# Mutating a nanobody against mitomycin resistance protein

Target, bacterial mitomycin resistance protein: MNPTKVCRTRLYTLTDLPNIGEAMAEDLRLLGYETPQDITGSDPVIMYEMLCAVTGVRQDLCVIDVFWSVTDFLAGQPAQPWWNYTGQRKAYLNEMAKLR

Starting nanobody, numbered sequentially: EVQLVESGGGLVQPGGSLTLSCAASGFTFIFSIMAWYRQAPGKKRELVAGVTLDGRTTYMDSVKGRFTISRDNAKNSVYLQMNSLRAEDTAVYYCAAAAIINPDYMDMYWGQGTLVTVSS

The predicted pose of the binder on its target:
């Protein structure tokens, strides 16, 4: 759903979540998520890893940004466009790479 | 050669406990995201629990409060403590690793699996 249309009190299906269309909703069902509440407390980087493993296909890293927008929203943050998370995703992965 | 070797599976009664272990070799363990997956017969493989390099964790909803993932970077090992086991937890459990190569690239590795059977 477009983040500007998301209603926190009307979260019944996965497509009620910010940035989640039907294609992303099917990906979330592949991960074992049936309802928005099932995602609460999940880690977006781990969700991305799971999706790559379940599908057998490396997903675009922007999928992390979509998942991050969802997990932040479920944690009480405003619904935002997924591209607002690209900077923090890149910073996070870069910090992990420095430990090499 | 990358290896992930699971152990600790077995037969247990409902309400019992098991600890799964995964020993890793052939890659830089501290740069990996470690996870446990499971697959029951006729079902798709599903994530059970995961842990990031910096210690963030995730759990599937049905195991929250019963299972605990941990990692020991000095021993190149990841563990799954499973308590209050149920028949629905019966599956082959797989250790998995995502190695972070750079900000835009991950590589995925899988163990061979260890069987957990919960039956009265």
């Amino acid at each position: 759903m477009n983040p500007t249309k998301v209603c926190r009190t009307r979260l019944y299906t996965l497509t009620d979540l910010p940035n989640i269309g039907e294609a992303m909703a099917e990906d979330l069902r592949l991960l074992g998520y049936e309802t928005p509440q099932d995602i609460t407390g999940s880690d977006p980087v781990i969700m991305y890893e799971m999706l790559c493993a379940v599908t057998g296909v490396r997903q675009d890293l922007c999928v992390i940004d979509v998942f991050w927008s969802v997990t932040d929203f479920l944690a009480g943050q405003p619904a935002q466009p997924w591209w607002n998370y690209t900077g923090q995703r890149k910073a996070y992965l870069n910090e992990m790479a420095k430990l090499r | 050669e990358v290896q992930l070797v699971e152990s600790g599976g077995g037969l247990v009664q409902p309400g019992g406990s098991l600890t799964l272990s995964c020993a890793a070799s052939g890659f830089t363990f501290i740069f990996s995201i470690m996870a446990w997956y499971r697959q029951a017969p006729g079902k798709k493989r599903e994530l059970v629990a995961g842990v990031t390099l910096d210690g963030r964790t995730t759990y599937m909803d049905s195991v929250k409060g019963r299972f605990t993932i941990s990692r020991d970077n000095a021993k190149n090992s990841v563990y799954l403590q499973m308590n209050s086991l149920r028949a629905e937890d019966t599956a082959v459990y797989y250790c998995a690793a995502a190695a972070i190569i750079n900000p835009d690239y991950m590589d995925m590795y899988w163990g061979q699996g260890t069987l957990v059977t919960v039956s009265s």

All structures and binding effects here were computed rather than measured, so read them as predictions.

## Threonine 58 to glutamine

Basically, threonine 58 to glutamine in the binder's CDR2 pushed predicted binding upward. Threonine had rested against target Ile46. Glutamine kept that contact, reached target Ser42, and hydrogen-bonded to target Tyr33 and the Asp43 backbone. Its extra length probably brought a polar group within range of those partners. Although binder Tyr37 lost a hydrogen bond elsewhere, this mutant became the parent sequence.

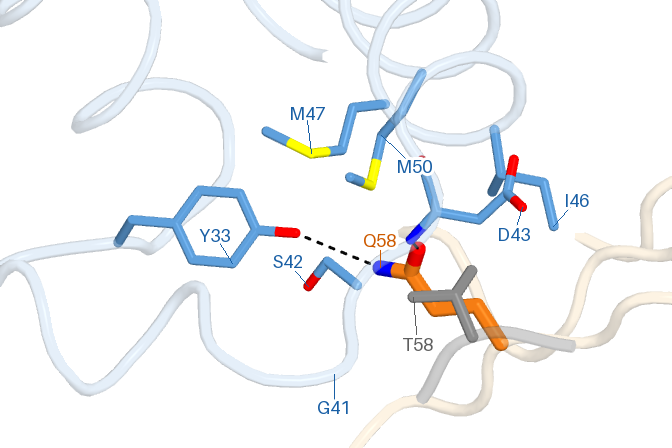
Threonine 58 to glutamine near target Tyr33, Ser42, Asp43 and Ile46, with the old side chain gray, the new one orange and target residues blue. These views use one predicted model apiece and draw its polar contacts as dashes; the description keeps to bonds found in a majority of the models.

## Threonine 52 to phenylalanine

With threonine 52 to phenylalanine in CDR2, predicted affinity sank far below that of the parent sequence. Threonine had sat against target Ile46, whereas the mutant could not be placed reliably on the target. The ring may have been too large for the available space.

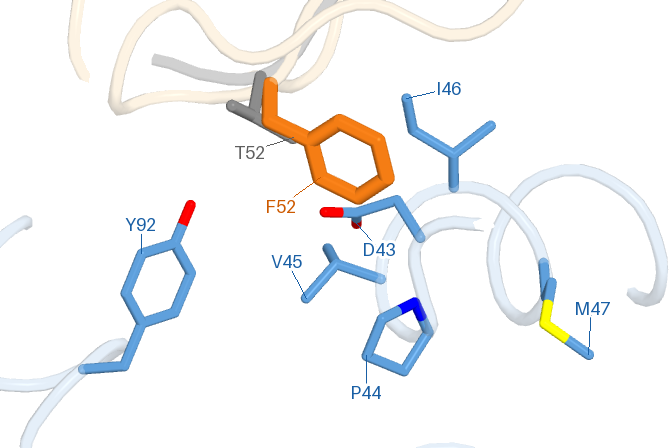
Threonine 52 to phenylalanine, overlaid on the earlier pose near target Val45, Ile46 and Tyr92.

## Methionine 108 to phenylalanine

The sequence containing methionine 108 to phenylalanine in CDR3 was predicted to bind much more tightly. Methionine had contacted target Glu49, and phenylalanine extended that coverage to target Cys52 and Arg58. A broad, rigid ring plausibly suited this patch because even charged residues offer carbon-rich stems to lie against. The mutation was carried forward.

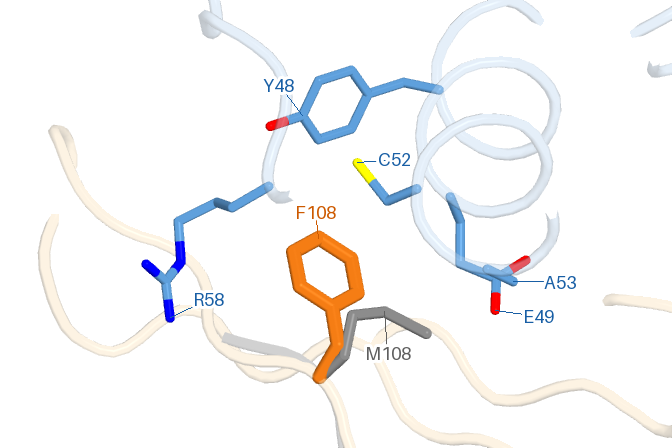
Methionine 108 to phenylalanine beside target Glu49, Cys52 and Arg58.

## Leucine 53 to methionine and arginine 56 to isoleucine

Together, leucine 53 to methionine and arginine 56 to isoleucine in CDR2 pushed predicted binding sharply downward. Methionine kept leucine's contact with target Met96 and added Tyr92. Isoleucine still touched target Asp43 but could not reproduce arginine's salt bridge. Leaving that acid beside a hydrocarbon was a likely cost, although neither mutation was tested alone.

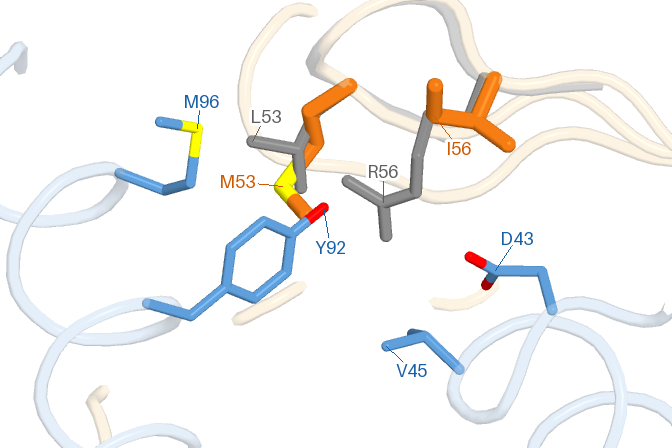
Leucine 53 to methionine and arginine 56 to isoleucine near target Asp43, Tyr92 and Met96.

## Arginine 56 to tryptophan and proline 103 to asparagine

With arginine 56 to tryptophan in CDR2 and proline 103 to asparagine in CDR3, modeled affinity fell far below that of the parent sequence. Arginine had paired with target Asp43, while proline had leaned on target Leu93, Asn94 and Ala97. No dependable binding arrangement emerged. The missing charge, the added bulk or a looser CDR3 could each have contributed.

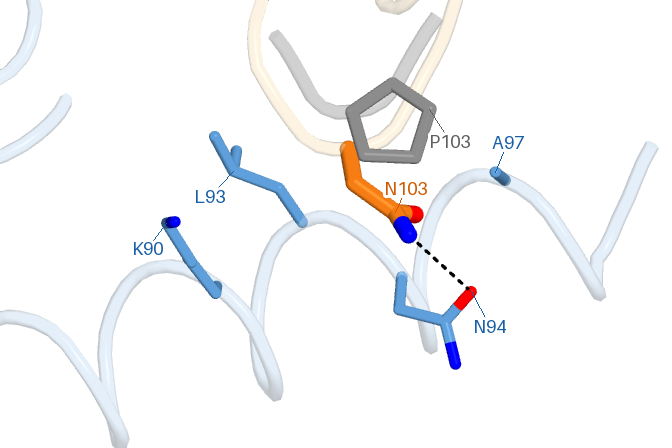
Proline 103 to asparagine near target Leu93, Asn94 and Ala97.

## Methionine 106 to tyrosine and aspartate 107 to glutamate

The sequence containing methionine 106 to tyrosine and aspartate 107 to glutamate, both in CDR3, was predicted to bind much more loosely. Tyrosine retained contact with target Tyr48 and Leu61, but the backbone hydrogen bond to target Arg58 disappeared. Glutamate only grazed that arginine, where aspartate had formed a salt bridge. Gripping it apparently required precise loop geometry as well as negative charge.

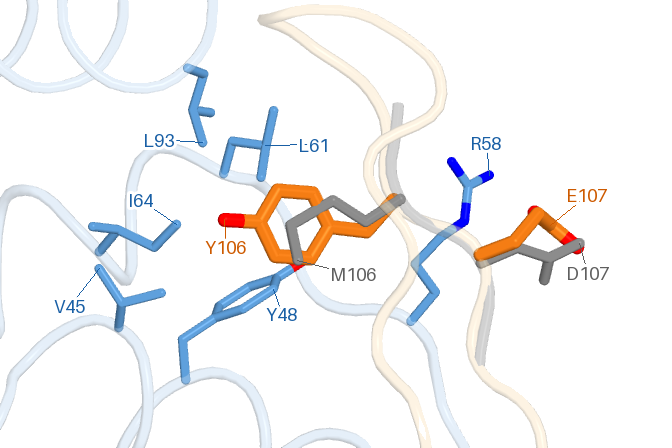
Methionine 106 to tyrosine and aspartate 107 to glutamate near target Tyr48, Arg58 and Leu61.

## Leucine 53 to proline

Basically, leucine 53 to proline in CDR2 moved predicted binding upward. Both side chains contacted target Met96. Elsewhere, binder Met106 reached target Leu93, while binder Pro103 lost target Ala97. These contacts did not clearly explain the gain, though proline's restricted backbone may have steadied the loop. This mutant became the parent sequence.

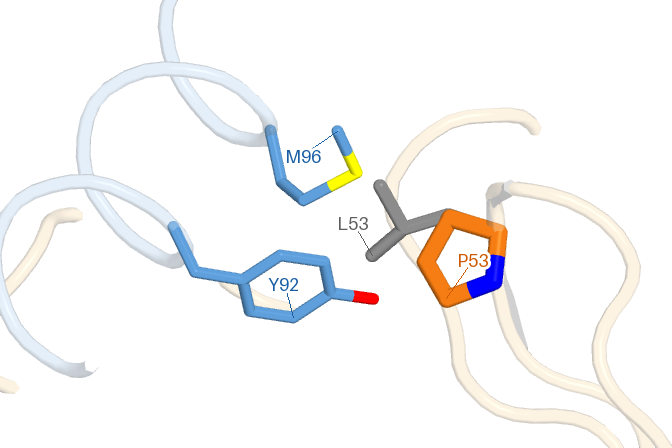
Leucine 53 to proline beside target Tyr92 and Met96.

## Phenylalanine 31 to leucine and aspartate 107 to glycine

For the mutant combining phenylalanine 31 to leucine in CDR1 with aspartate 107 to glycine in CDR3, predicted affinity dropped far below that of the parent sequence. Phenylalanine had spanned target Met96 through Arg100, whereas leucine reached only Arg100. Glycine gave up the salt bridge to target Arg58, and binder Tyr105 lost its hydrogen bond to the same arginine. With both loops affected, the blame could not be divided.

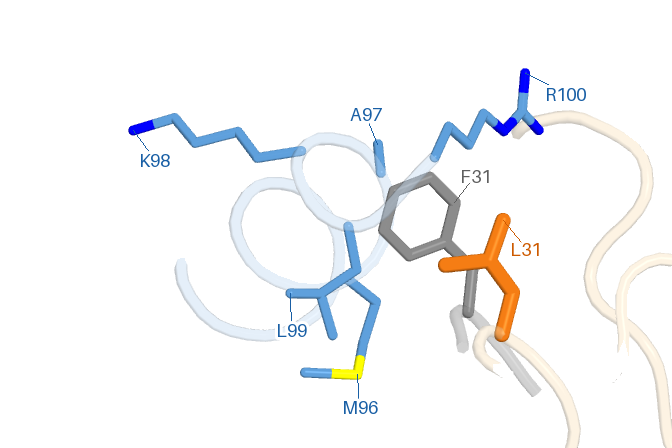
Phenylalanine 31 to leucine alongside target Met96 through Arg100.

## Isoleucine 100 to glutamine

The sequence containing isoleucine 100 to glutamine in CDR3 was expected to bind far more weakly. Isoleucine had nestled against Leu93 and Met96 on a target helix, and the mutant's placement was uncertain. A polar amide was probably a poor match for that greasy surface, where it would shed water without an obvious hydrogen-bond partner.

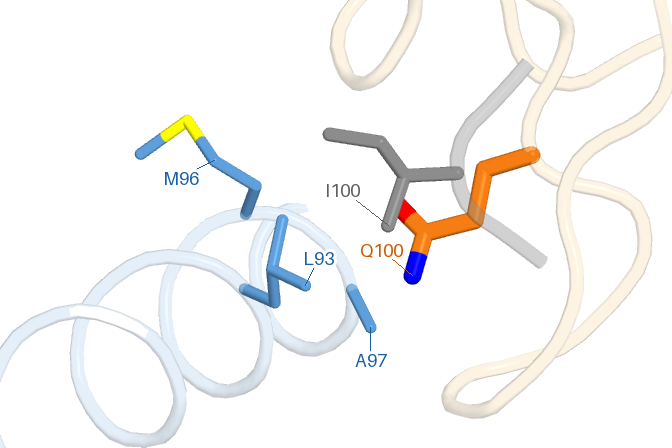
Isoleucine 100 to glutamine, overlaid on the earlier pose near target Leu93, Met96 and Ala97.

## Methionine 106 to aspartate

Methionine 106 to aspartate in CDR3 drove predicted binding steeply downward. Methionine had lain against target Tyr48 and Leu93, with a backbone hydrogen bond to target Arg58. The mutant gave no trustworthy complex to inspect, but a short, charged side chain would likely fill this hydrophobic site poorly and be costly to bury.

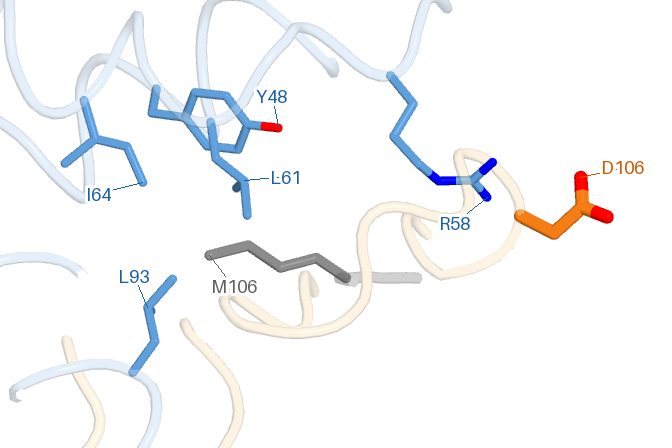
Methionine 106 to aspartate, overlaid on the earlier pose near target Tyr48, Arg58 and Leu93.

## Glycine 50 to methionine and proline 53 to histidine

With glycine 50 to methionine and proline 53 to histidine in CDR2, computed affinity sank far below that of the parent sequence. Glycine had only brushed target Ile46, and proline had touched target Met96. How the mutant would sit was unresolved. Both replacements added bulk, so crowding was plausible, as was the loss of proline's rigidity.

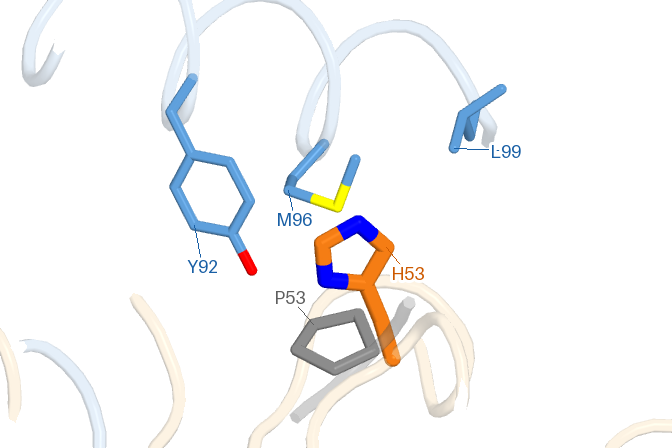
Proline 53 to histidine, overlaid on the earlier pose near target Tyr92, Met96 and Leu99.

## Aspartate 104 to tyrosine

The sequence containing aspartate 104 to tyrosine in CDR3 was predicted to bind with roughly unchanged tightness. Aspartate had skimmed target Leu61, and tyrosine made only glancing contact with target Leu61 and Lys90. The larger side chain apparently found little extra surface to cover, and the parent sequence was kept.

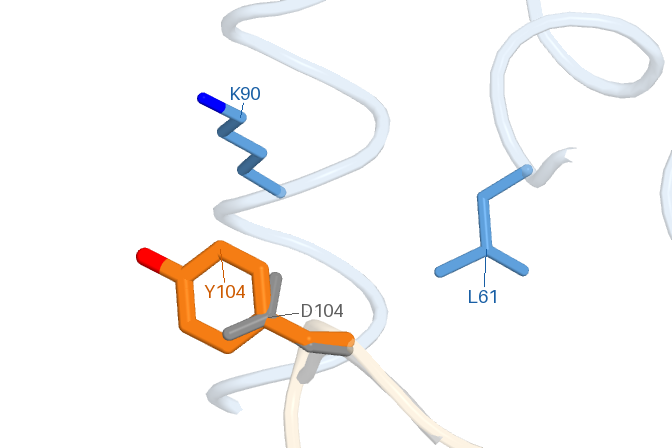
Aspartate 104 to tyrosine near target Leu61 and Lys90.

## Isoleucine 33 to leucine

Basically, isoleucine 33 to leucine in CDR1 pushed predicted binding a long way down. Leucine preserved the contacts with target Val45 and Glu49 and even added Ile46. However, binder Tyr37 lost contact with target Met50, and binder Met106 with target Leu93. Moving the side chain's branch point may have disturbed the wider fit, though the contacts did not fully explain so large a drop.

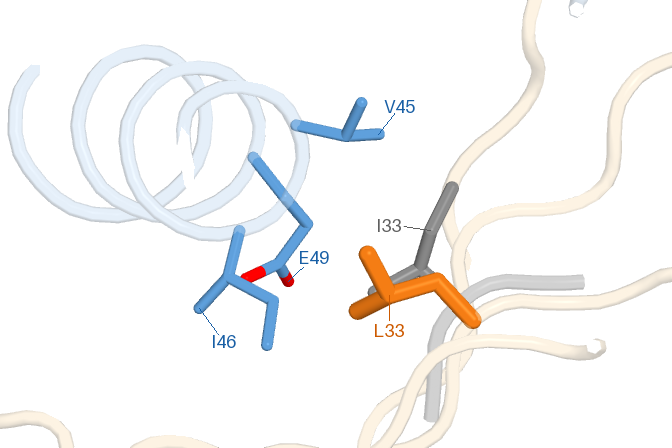
Isoleucine 33 to leucine beside target Val45, Ile46 and Glu49.

## Threonine 52 to valine

The threonine 52 to valine mutant's predicted affinity fell far below that of the parent sequence. Valine, nearly the same shape, still met target Ile46. Nearby in CDR2, though, Asp54 lost its hydrogen bond and packing with target Tyr92, while binder Ile33 lost target Glu49. Threonine's hydroxyl may have helped hold the loop in shape, something a methyl group could not do in the same way.

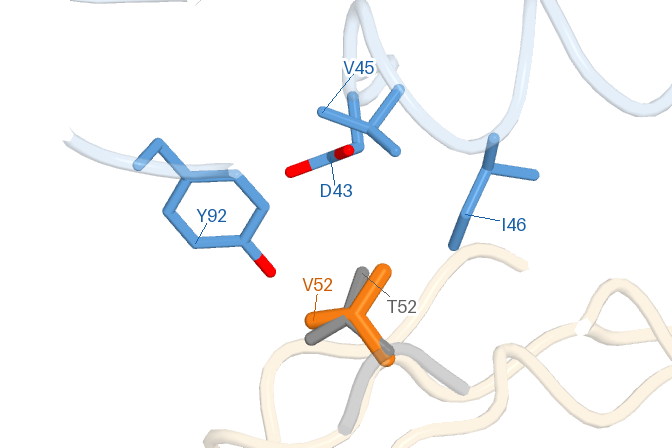
Threonine 52 to valine near target Asp43, Ile46 and Tyr92.

## Threonine 52 to serine and tyrosine 105 to asparagine

The sequence containing threonine 52 to serine in CDR2 and tyrosine 105 to asparagine in CDR3 was modeled as binding much more loosely. Serine kept touching target Ile46. Asparagine preserved the hydrogen bond to target Arg58 but lacked the ring's packing against it. Binder Tyr37 also lost its hold on target Glu49 and Met50. Either smaller side chain could have loosened the fit.

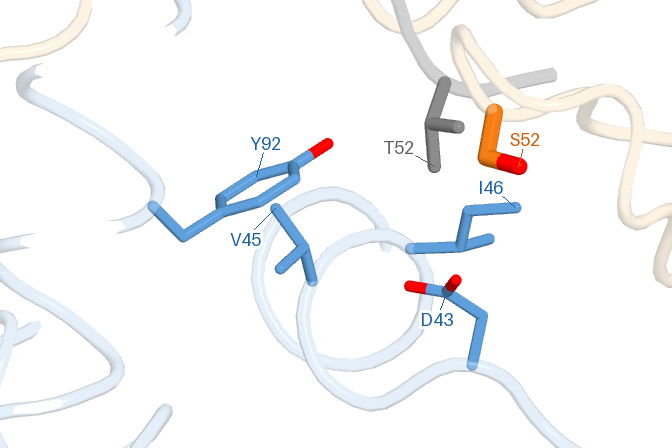
Threonine 52 to serine near target Val45, Ile46 and Tyr92.

## Isoleucine 30 to serine

Isoleucine 30 to serine in CDR1 moved predicted binding essentially nowhere. Isoleucine had made only marginal contact with target Leu99, and serine found no lasting partner. There was probably little to lose at this edge of the interface. The mutation was not carried forward.

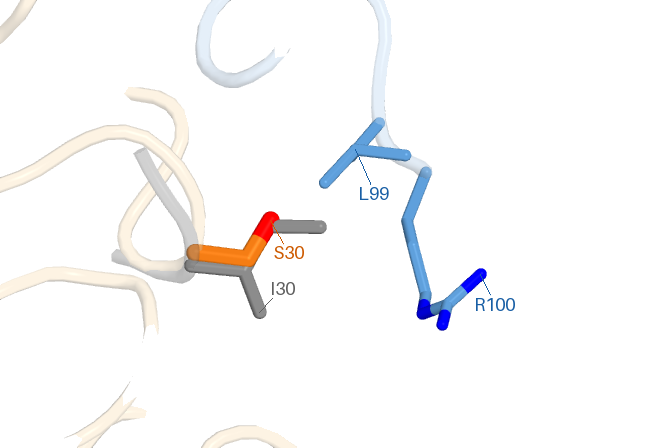
Isoleucine 30 to serine near target Leu99 and Arg100.

## Glutamine 58 to arginine

The glutamine 58 to arginine mutant's expected affinity sank far below that of the parent sequence. In CDR2, glutamine had hydrogen-bonded to target Tyr33, Ser42 and the Asp43 backbone. Arginine instead bonded to the backbone of target Leu30 and touched the adjacent Leu31. The whole nanobody shifted, and its Tyr37 traded target Glu49 for Ala53. The longer, charged side chain seemed unable to use glutamine's polar site.

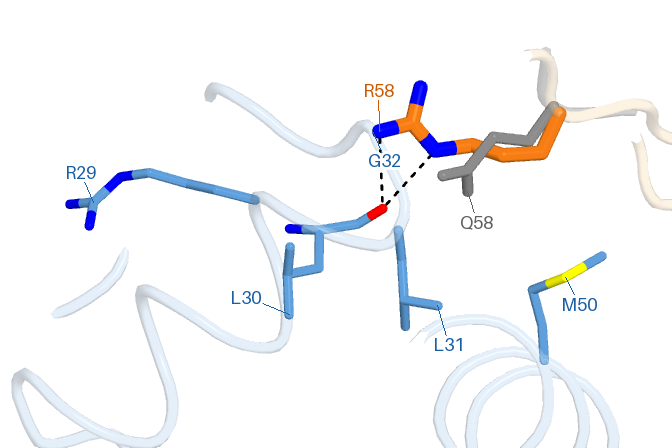
Glutamine 58 to arginine near target Leu30 and Leu31, with the old binder overlaid on the new pose.

## Threonine 28 to aspartate and phenylalanine 31 to valine

The sequence containing threonine 28 to aspartate and phenylalanine 31 to valine, both in CDR1, was predicted to bind more tightly. Threonine had lacked a stable partner, whereas aspartate formed a salt bridge with target Arg100. Valine retained target Met96, Ala97 and Arg100 but let go of Lys98 and Leu99, and binder Ile100 gained target Ala97. The new charge pair was a plausible contributor, although neither mutation was isolated. Both entered the parent sequence.

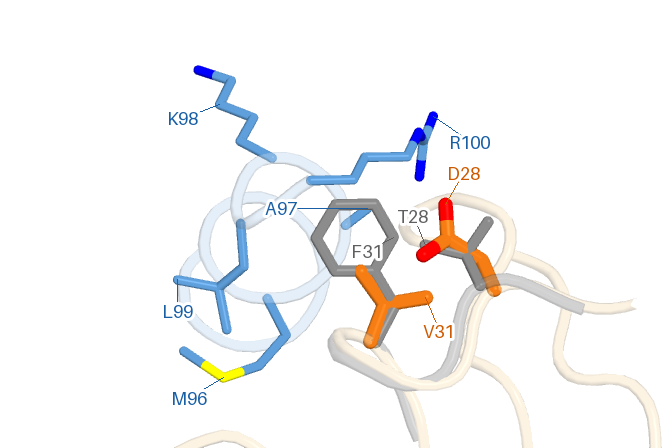
Threonine 28 to aspartate and phenylalanine 31 to valine near target Met96, Ala97 and Arg100.

## Glutamine 58 to lysine

Basically, glutamine 58 to lysine in CDR2 sent predicted binding sharply downward. Lysine stayed against target Ile46 but lost the hydrogen bonds to target Tyr33 and the Asp43 backbone. Glutamine's amide can both donate and accept hydrogen bonds, so a charged group that only donates was probably a poor substitute. A new salt bridge between binder Asp104 and target Lys90 did not make up the difference.

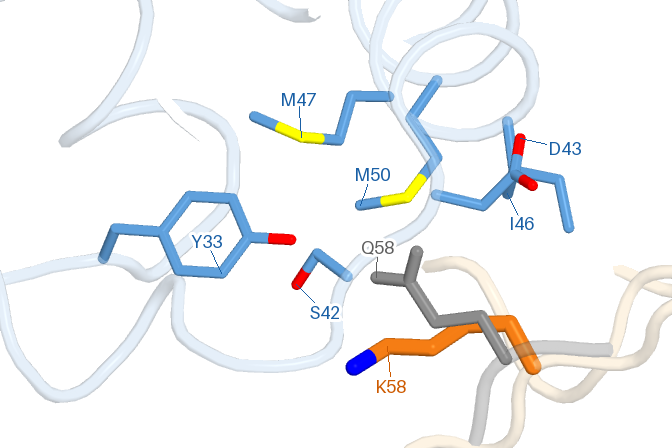
Glutamine 58 to lysine near target Tyr33, Ser42, Asp43 and Ile46.

## The resulting sequence and what the predictions favored

The best design carried threonine 28 to aspartate, phenylalanine 31 to valine, leucine 53 to proline, threonine 58 to glutamine and methionine 108 to phenylalanine. It was predicted to bind far better than the starting nanobody, and its interface was modeled with confidence.

Final nanobody: EVQLVESGGGLVQPGGSLTLSCAASGFDFIVSIMAWYRQAPGKKRELVAGVTPDGRTQYMDSVKGRFTISRDNAKNSVYLQMNSLRAEDTAVYYCAAAAIINPDYMDFYWGQGTLVTVSS

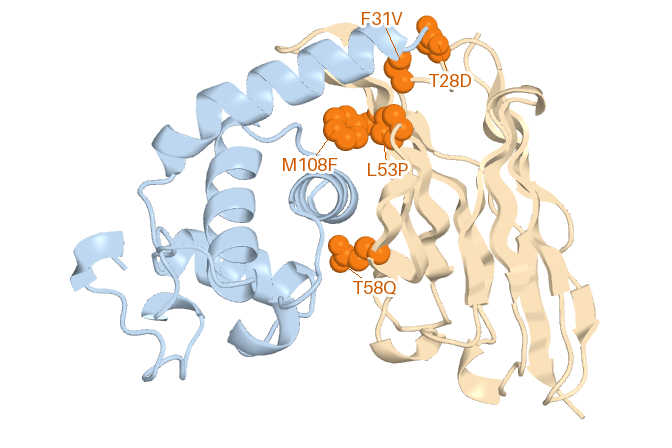
The whole final complex, with the target pale blue, the binder pale orange and side chains that differ from the start as orange spheres.

Along the target helix running from Val45, the predictions favored closely fitted shapes: binder Ile33 against target Val45 and Glu49, a small, branched, hydroxyl-bearing Thr52 against target Ile46, and an aromatic Phe108 over target Glu49 and Cys52. Framework residues Tyr37, Leu47 and Trp110 covered more of this helix. Nearby, they favored a neutral amide at binder position 58 for target Tyr33 and the Asp43 backbone.

Around target Leu93 and Met96, the preferred binder residues were nonpolar, namely Pro53, Ile100 and Met106, accompanied by Val31 and Pro103. Opposite charges completed the interface, with binder Asp28 facing target Arg100, binder Arg56 facing target Asp43, and binder Asp107 joining Tyr105 at target Arg58. The case for each salt bridge was less certain because those residues changed only in double mutants.

The predictions argued against polar or charged replacements for binder Ile100 and Met106, positive charge at position 58, and extra bulk at position 52. Even conservative swaps at binder positions 33 and 52 fared badly, while the lightly engaged positions 30 and 104 tolerated the changes tried without any predicted gain.